# Substitutions in a minibinder against a Porphyromonas DUF4298 protein

The target is a DUF4298 domain-containing protein from Porphyromonas.

Target sequence: MDAKTRERVERIRAMEECLVRCVEATAQLSAACKQWREALEDSRILEEYYHGGDWMEDYEADERGELPDDLLRGVLSEDAVYDYISDRQELAKELLRTALAALES

Starting binder sequence: STKKEQKDEKKQEIKELVRELKGVAEEIREVALKLIELAAELQAAGGEGRAEIKEEMAEYKAELDELFAEDDELMKELGVVTKQLMALVRSS

Computed backbone of the complex, before any changes:
């Protein structure tokens, strides 16, 4: 195999690896986006609970000792819902920037 | 002012911040959709007109950056006000 053909083969191998990585990344993001879209209804319900007044009422009840000791109530911790919403906002903005970069390339 | 008045004031601040966040989200949506349209126009444009489309896209990207920063600030304010309300609840 002459030098020109060897150089062509090496280029093709590099581009094949590049294509495989791009296809795999796209498939993984597509699957994750489906899961995230499905979770957005739970996210909306949780946010309505947090901002609509019920979260604070339940927080007050917990502070008064009215809730069973064995209740799983991490949702009433000071930061849990806020941290999730903050993380969701940050990821949404990062995804928008990434999508725009992809559309422009 | 009373503790009840202070709690009511914080609850009202939270409602106002949530309303502002929703408004920013709608503006982000509008700007993002415009950028998507411009990106499609850029791909369809030959050599002519691309510079003008890129310039318009840059203006909307700057607006998007400002809206993202406003969202960041409102989220921080919401966190602060919520913790202030929790402190009032604990002291009641």
């Amino acid at each position: 195999m002459d030098a020109k053909t060897r150089e062509r083969v090496e280029r093709i191998r590099a581009m094949e690896e590049c294509l495989v990585r791009c296809v795999e990344a796209t498939a993984q993001l597509s699957a994750a986006c489906k899961q995230w879209r499905e979770a957005l209804e739970d996210s909306r319900i949780l946010e309505e609970y947090y901002h609509g007044g019920d979260w604070m009422e339940d927080y007050e009840a917990d502070e008064r000792g009215e809730l069973p000791d064995d209740l799983l109530r991490g949702v009433l911790s000071e930061d849990a819902v806020y941290d999730y919403i903050s993380d969701r906002q940050e990821l949404a903005k990062e995804l928008l920037r990434t999508a725009l970069a992809a559309l422009e390339s | 002012s009373t503790k009840k008045e202070q709690k009511d004031e914080k609850k009202q601040e939270i409602k106002e911040l949530v309303r502002e966040l929703k408004g920013v989200a709608e503006e982000i949506r509008e700007v993002a959709l415009k950028l998507i349209e411009l990106a499609a126009e850029l791909q369809a444009a030959g050599g002519e007109g691309r510079a003008e489309i890129k310039e318009e896209m840059a203006e909307y990207k700057a607006e998007l950056d400002e809206l993202f920063a406003e969202d960041d600030e409102l989220m921080k304010e919401l966190g602060v006000v919520t913790k202030q309300l929790m402190a009032l609840v604990r002291s009641s």

All structures and binding effects here are computed rather than measured, so they may be mistaken.

## Trial 1: Phe68Tyr and Leu85Ile

Both substitutions lie in the binder's second helix, where Phe68 rests against target Lys93, Leu96 and Arg97, and Leu85 meets target Met56. The pair is a large predicted loss, so the starting design remains the current lead.

Ile85 still reaches Met56, but Tyr68 loses Leu96. An added hydroxyl may be unwelcome beside that leucine, though isoleucine, a poorer helix former, could share the blame.

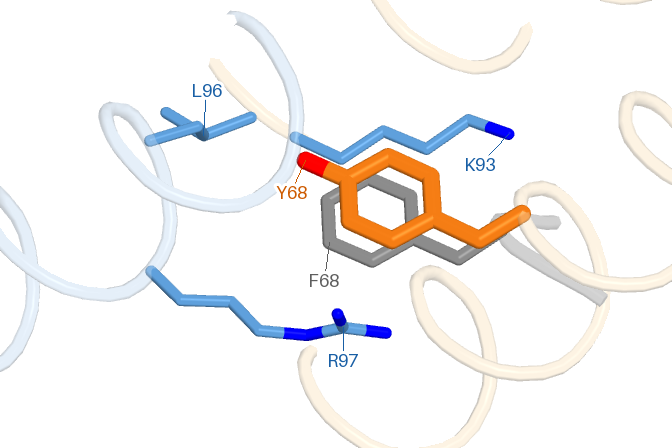
Phe68Tyr, with the old side chain in gray, the new one in orange, and target Lys93, Leu96 and Arg97 in blue. The close-ups each come from a single predicted structure, whose polar contacts are dashed; the description keeps to bonds found in a majority of the models.

## Trial 2: Asp72Thr

Binder Asp72, in helix 2, forms a salt bridge with target Lys93. Threonine comes out ahead in the prediction and joins the current lead.

Thr72 hydrogen-bonds to both Lys93 and target Glu90, while binder Phe68 gains a backbone hydrogen bond to Lys93. A neutral hydroxyl probably suits this mixed-charge patch because it can engage both residues, whereas aspartate attracts one and repels the other.

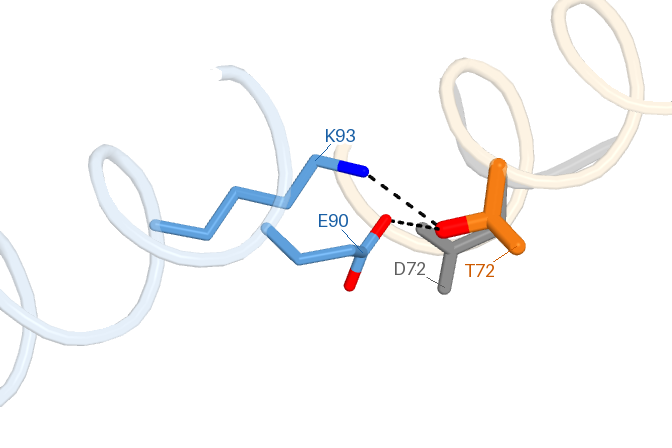
Asp72Thr beside target Glu90 and Lys93.

## Trial 3: Thr72His and Met86Asn

Thr72 links target Glu90 and Lys93, while Met86, farther along helix 2, lies against target Trp55, Tyr59 and Glu78. The variant scores far below the current lead and is dropped.

His72 keeps only the Glu90 bond, and Asn86 loses Tyr59. Short, polar asparagine likely covers the aromatic patch poorly, but either change could be responsible.

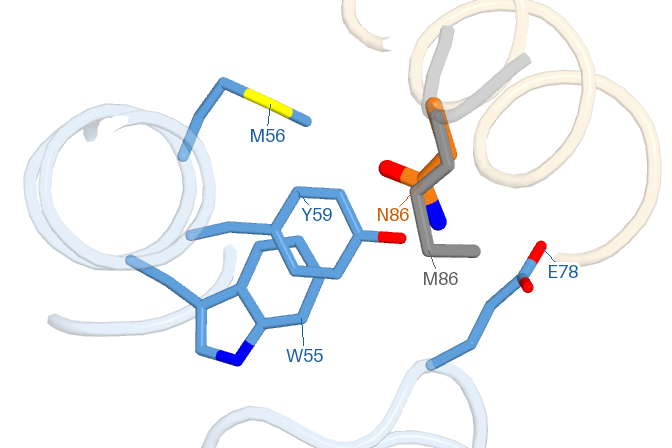
Met86Asn with target Trp55, Met56, Tyr59 and Glu78.

## Trial 4: Thr82Arg

Thr82, in binder helix 2, only grazes target Tyr50, Trp55 and Met56. Arginine is predicted to be neutral, and the current lead stands.

Arg82 leans on Tyr50 and hydrogen-bonds to it, but the salt bridge from binder Lys83 to target Asp79 disappears, along with some packing elsewhere. The gains and losses may simply cancel.

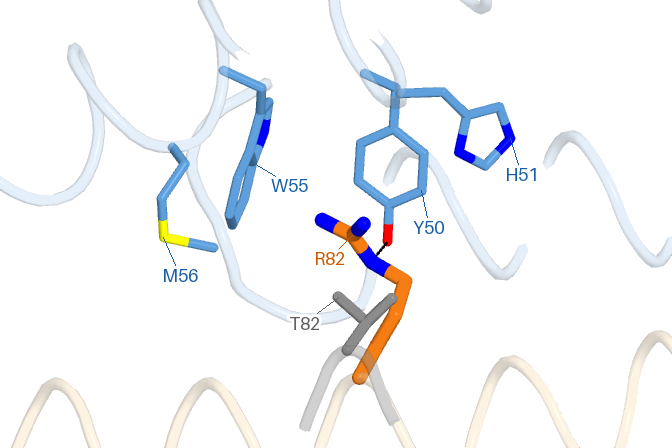
Thr82Arg near target Tyr50, His51, Trp55 and Met56.

## Trial 5: Ile36Met, Asp71Phe and Leu85Glu

Ile36, in helix 1, touches target Leu103. In helix 2, Asp71 hydrogen-bonds to target Gln89 and pairs with Lys93, though close to the like-charged Glu90, and Leu85 contacts target Met56. Together the substitutions are predicted to be strongly deleterious, and none is kept.

The binder cannot be placed reliably, so there are no new contacts to read. Removing a salt bridge and putting charge against methionine are both plausible costs.

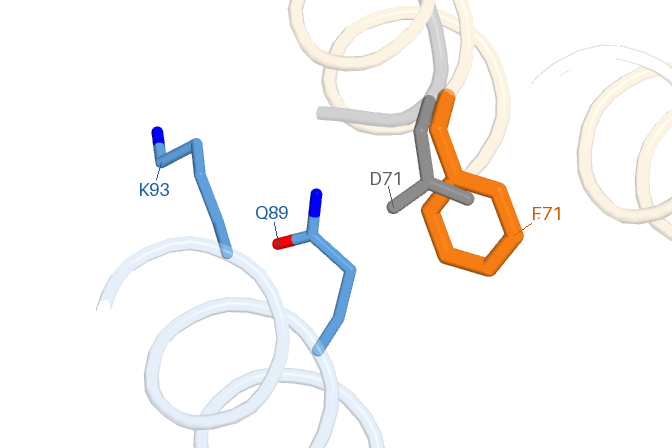
Asp71Phe with target Gln89 and Lys93.

## Trial 6: Leu64Tyr and Val89Tyr

On binder helix 2, Leu64 meets target Leu96, and Val89 sits against target Tyr59, Glu60 and Glu63. The two tyrosines come out far behind in the prediction and are discarded.

Again the modelled arrangement is too uncertain to interpret. One or both rings may be too bulky for sites that held smaller aliphatic side chains.

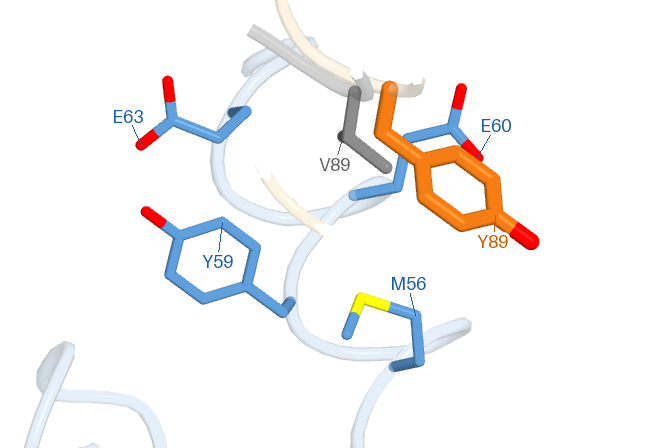
Val89Tyr with target Met56, Tyr59, Glu60 and Glu63.

## Trial 7: Thr82Arg and Met86Tyr

Binder Thr82 makes only glancing contact around target Tyr50, and Met86 covers target Trp55, Tyr59 and Glu78. This combination is expected to enhance affinity, and both substitutions enter the current lead.

Tyr86 keeps methionine's partners, adds target Met56 and hydrogen-bonds to Tyr50. Arg82 bonds to target His51 and to the side chain and backbone of Tyr50. Since arginine alone is neutral, the tyrosine appears to make the difference, perhaps by filling the aromatic patch and helping to position Arg82.

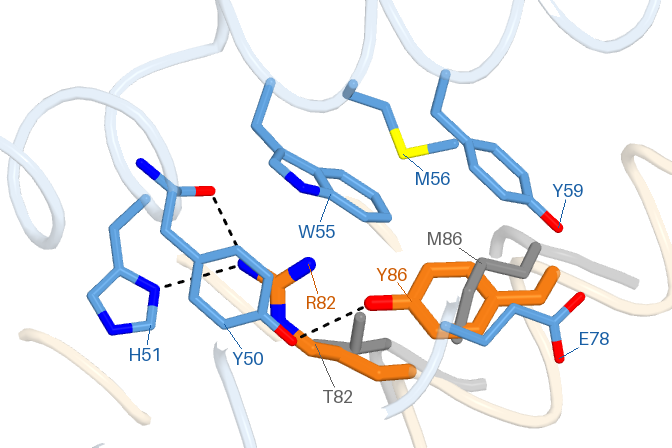
Met86Tyr and Thr82Arg among target Tyr50, His51, Trp55, Met56, Tyr59 and Glu78.

## Trial 8: Leu85Phe and Tyr86Phe

Binder Leu85 touches target Met56, while Tyr86 spans the aromatic patch and bonds to target Tyr50. The variant scores about level with the current lead and is not adopted.

Phe86 loses the Tyr50 bond and the Met56 contact, and binder Arg82 gives up part of its network. Meanwhile Phe85 adds target Glu60, and helix 1 gains contacts with Met56 and Glu60. These may compensate, so the tie does not show that the hydroxyl is useless.

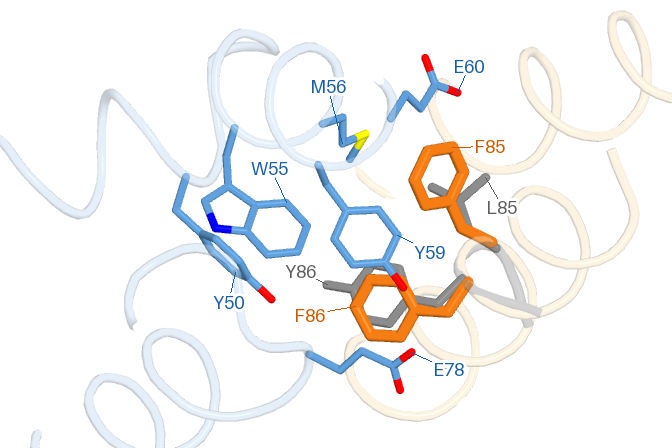
Tyr86Phe and Leu85Phe with target Tyr50, Trp55, Met56, Tyr59, Glu60 and Glu78.

## Trial 9: Ala32Met, Tyr86His and Arg90Trp

Ala32, in helix 1, brushes target Leu96. Tyr86 occupies the aromatic patch, and Arg90, near the end of helix 2, forms a salt bridge with target Glu78. The result is a large predicted loss, leaving the current lead unchanged.

Met32 settles against Leu96, but His86 loses target Tyr50, Trp55 and Met56, despite bonding to Tyr59 and Glu78. Trp90 hardly reaches the target. The lost packing and salt bridge probably outweigh the additions.

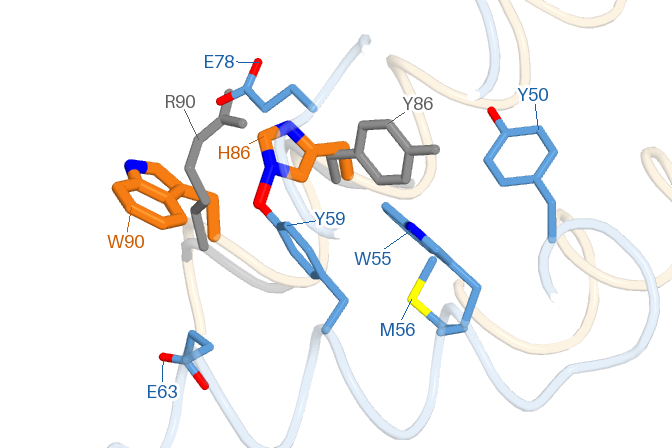
Tyr86His and Arg90Trp with target Tyr50, Trp55, Met56, Tyr59, Glu63 and Glu78.

## Trial 10: Phe68Leu and Asp71Asn

Binder Phe68 lies across target Lys93, Leu96 and Arg97; one turn away, Asp71 engages target Gln89 and Lys93. Replacing both is expected to reduce affinity sharply, so they stay.

Leu68 misses Leu96. Asn71 hydrogen-bonds to Lys93 but lacks the salt bridge and the Gln89 bond. Even conservative changes can remove reach or charge, and either loss may matter here.

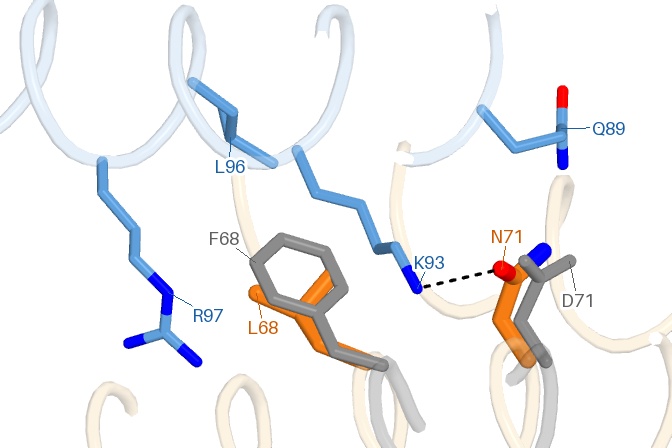
Phe68Leu and Asp71Asn beside target Gln89, Lys93, Leu96 and Arg97.

## Trial 11: Glu27Gln

Glu27, in binder helix 1, has no lasting contact with the target. The prediction shows essentially no change, and glutamate is retained. Gln27 finds no partner either, which likely explains why removing the charge matters so little.

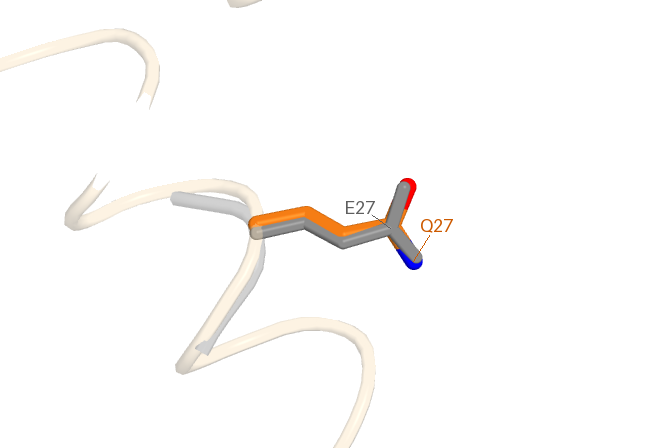
Glu27Gln, with no target residue near enough to draw.

## Trial 12: Asp71Thr, Arg82Ile and Tyr86Arg

Asp71 bonds to target Gln89 and Lys93, Arg82 to target Tyr50 and His51, and Tyr86 to Tyr50 from within the aromatic patch. This set comes out far behind in the prediction and is set aside.

Thr71 has only a hydrogen bond to Lys93, and Ile82 merely touches Tyr50. Arg86 preserves the packing and gains a salt bridge to target Asp79, but loses Tyr50. The new charge pair apparently cannot offset the polar contacts surrendered.

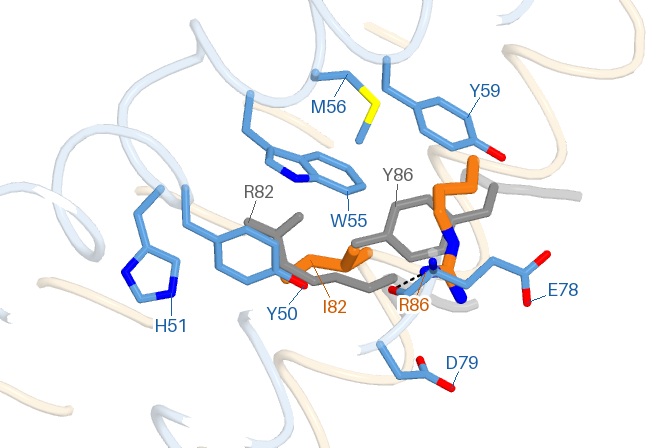
Tyr86Arg and Arg82Ile with target Tyr50, His51, Trp55, Met56, Tyr59, Glu78 and Asp79.

## Trial 13: Lys7Met, Leu17Ile and Asp65Glu

In helix 1, Lys7 skims target Glu60 and Leu17 has no steady target partner. In helix 2, Asp65 pairs with target Arg97. The trio is a predicted gain and is carried into the current lead.

Met7 and Ile17 remain peripheral, Glu65 keeps the salt bridge, and binder Asp71 regains packing against target Lys93. Glutamate's longer reach and greater helix preference might help, but the contacts neither clearly explain the gain nor single out a substitution.

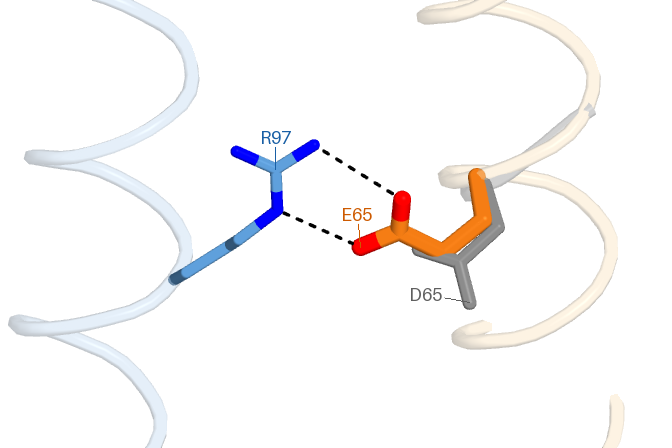
Asp65Glu beside target Arg97.

## Trial 14: Asp71His and Tyr86Arg

Binder Asp71 holds target Gln89 and Lys93, while Tyr86 contacts target Tyr50, Trp55, Met56, Tyr59 and Glu78. Scoring far below the current lead, the variant goes no further.

His71 touches Gln89 and hydrogen-bonds to Lys93, with no salt bridge. Arg86 pairs with Glu78 but leaves Tyr50, Trp55 and Met56. As in trial 12, both positions change together, so their likely costs cannot be separated.

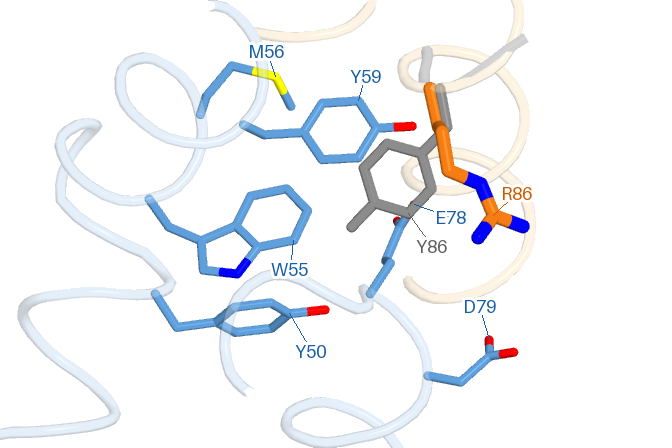
Tyr86Arg with target Tyr50, Trp55, Met56, Tyr59, Glu78 and Asp79.

## Trial 15: Leu64Met, Phe68Thr and Leu85Phe

Leu64 now just brushes target Leu100, Phe68 covers target Lys93, Leu96 and Arg97, and Leu85 meets target Met56. The substitutions are predicted to be deleterious and are not kept.

Met64 has no steady contact, and Phe85 adds target Glu60. Thr68 hydrogen-bonds to Arg97 but loses Leu96. Every replacement of Phe68 so far gives up that leucine, suggesting the contact matters, although none is tested alone.

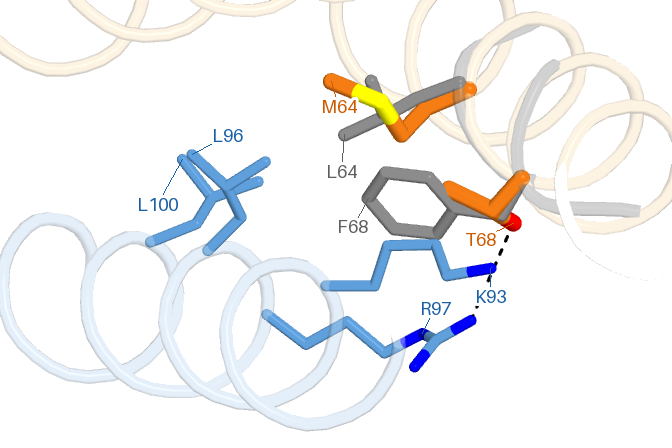
Phe68Thr and Leu64Met with target Lys93, Leu96, Arg97 and Leu100.

## Trial 16: Lys3Ile

Lys3, at the start of binder helix 1, makes no persistent target contact. Isoleucine is predicted to be neutral, so lysine stays. Ile3 is equally unengaged, and the position is probably too remote to influence the interface.

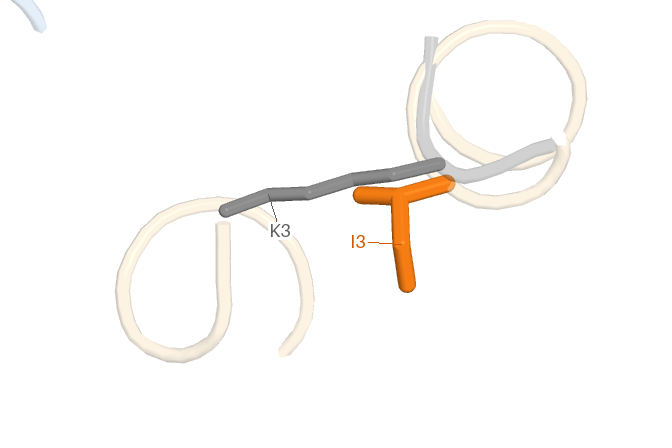
Lys3Ile, with no target residue within drawing range.

## Trial 17: Ala39Ser, Glu65Asp and Arg82Ile

Ala39, in helix 1, rests on target Leu103. Glu65 pairs with target Arg97, and Arg82 bonds to target Tyr50 and His51. The changes are expected to reduce affinity greatly and are rejected.

Ser39 and Asp65 keep their partners, but Ile82 cannot make arginine's hydrogen bonds, and binder Tyr86 loses target Tyr59. Disruption around position 82 is a plausible cause, though reverting position 65 or placing a hydroxyl against leucine may contribute.

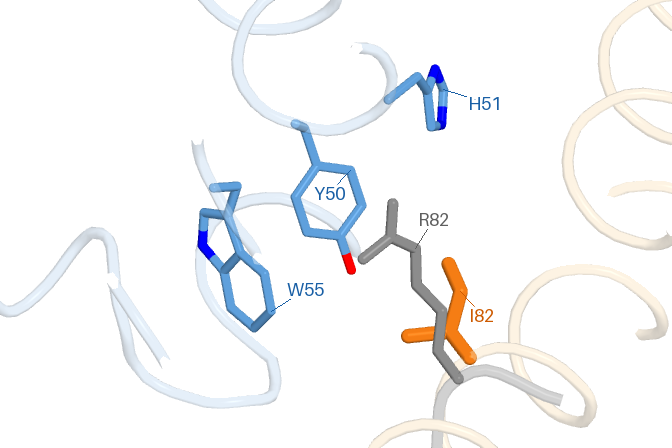
Arg82Ile near target Tyr50, His51 and Trp55.

## The final design

The best design comes from trial 13 and carries Lys7Met, Leu17Ile, Asp65Glu, Asp72Thr, Thr82Arg and Met86Tyr. It comes out far ahead of the start in the prediction, with a confidently modelled interface.

Final binder sequence: STKKEQMDEKKQEIKEIVRELKGVAEEIREVALKLIELAAELQAAGGEGRAEIKEEMAEYKAELEELFAEDTELMKELGVVRKQLYALVRSS

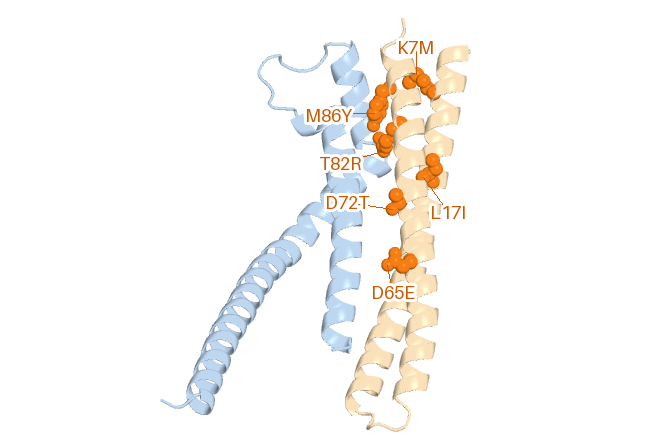
The final complex, with the target pale blue, the binder pale orange and side chains that differ from the start as orange spheres.

## What this target wants from a binder

The predictions favor an interface carried mainly by binder helix 2, with Leu35 and Ala39 of helix 1 covering target Leu100 and Leu103. On helix 2, they favor phenylalanine at 68 to reach target Leu96, flanked by acidic residues at 65 and 71 for target Arg97 and Lys93. At 72, between target Glu90 and Lys93, neutral threonine is preferred to aspartate, the only gain from a lone substitution.

Farther along, they favor a large aromatic residue at 86, against target Trp55 and Tyr59. Tyrosine there works well with arginine at 82, which bonds to target Tyr50 and His51. The best design also keeps a hydrophobic residue at 85 for target Met56, compact valine at 89, and arginine at 90 for target Glu78.

What to avoid is less certain, because every predicted loss involves several substitutions. Those variants argue against replacing Phe68, removing the charge at 71, and introducing isoleucine at 82, glutamate at 85, tyrosines at 64 and 89, or asparagine, histidine or arginine at 86.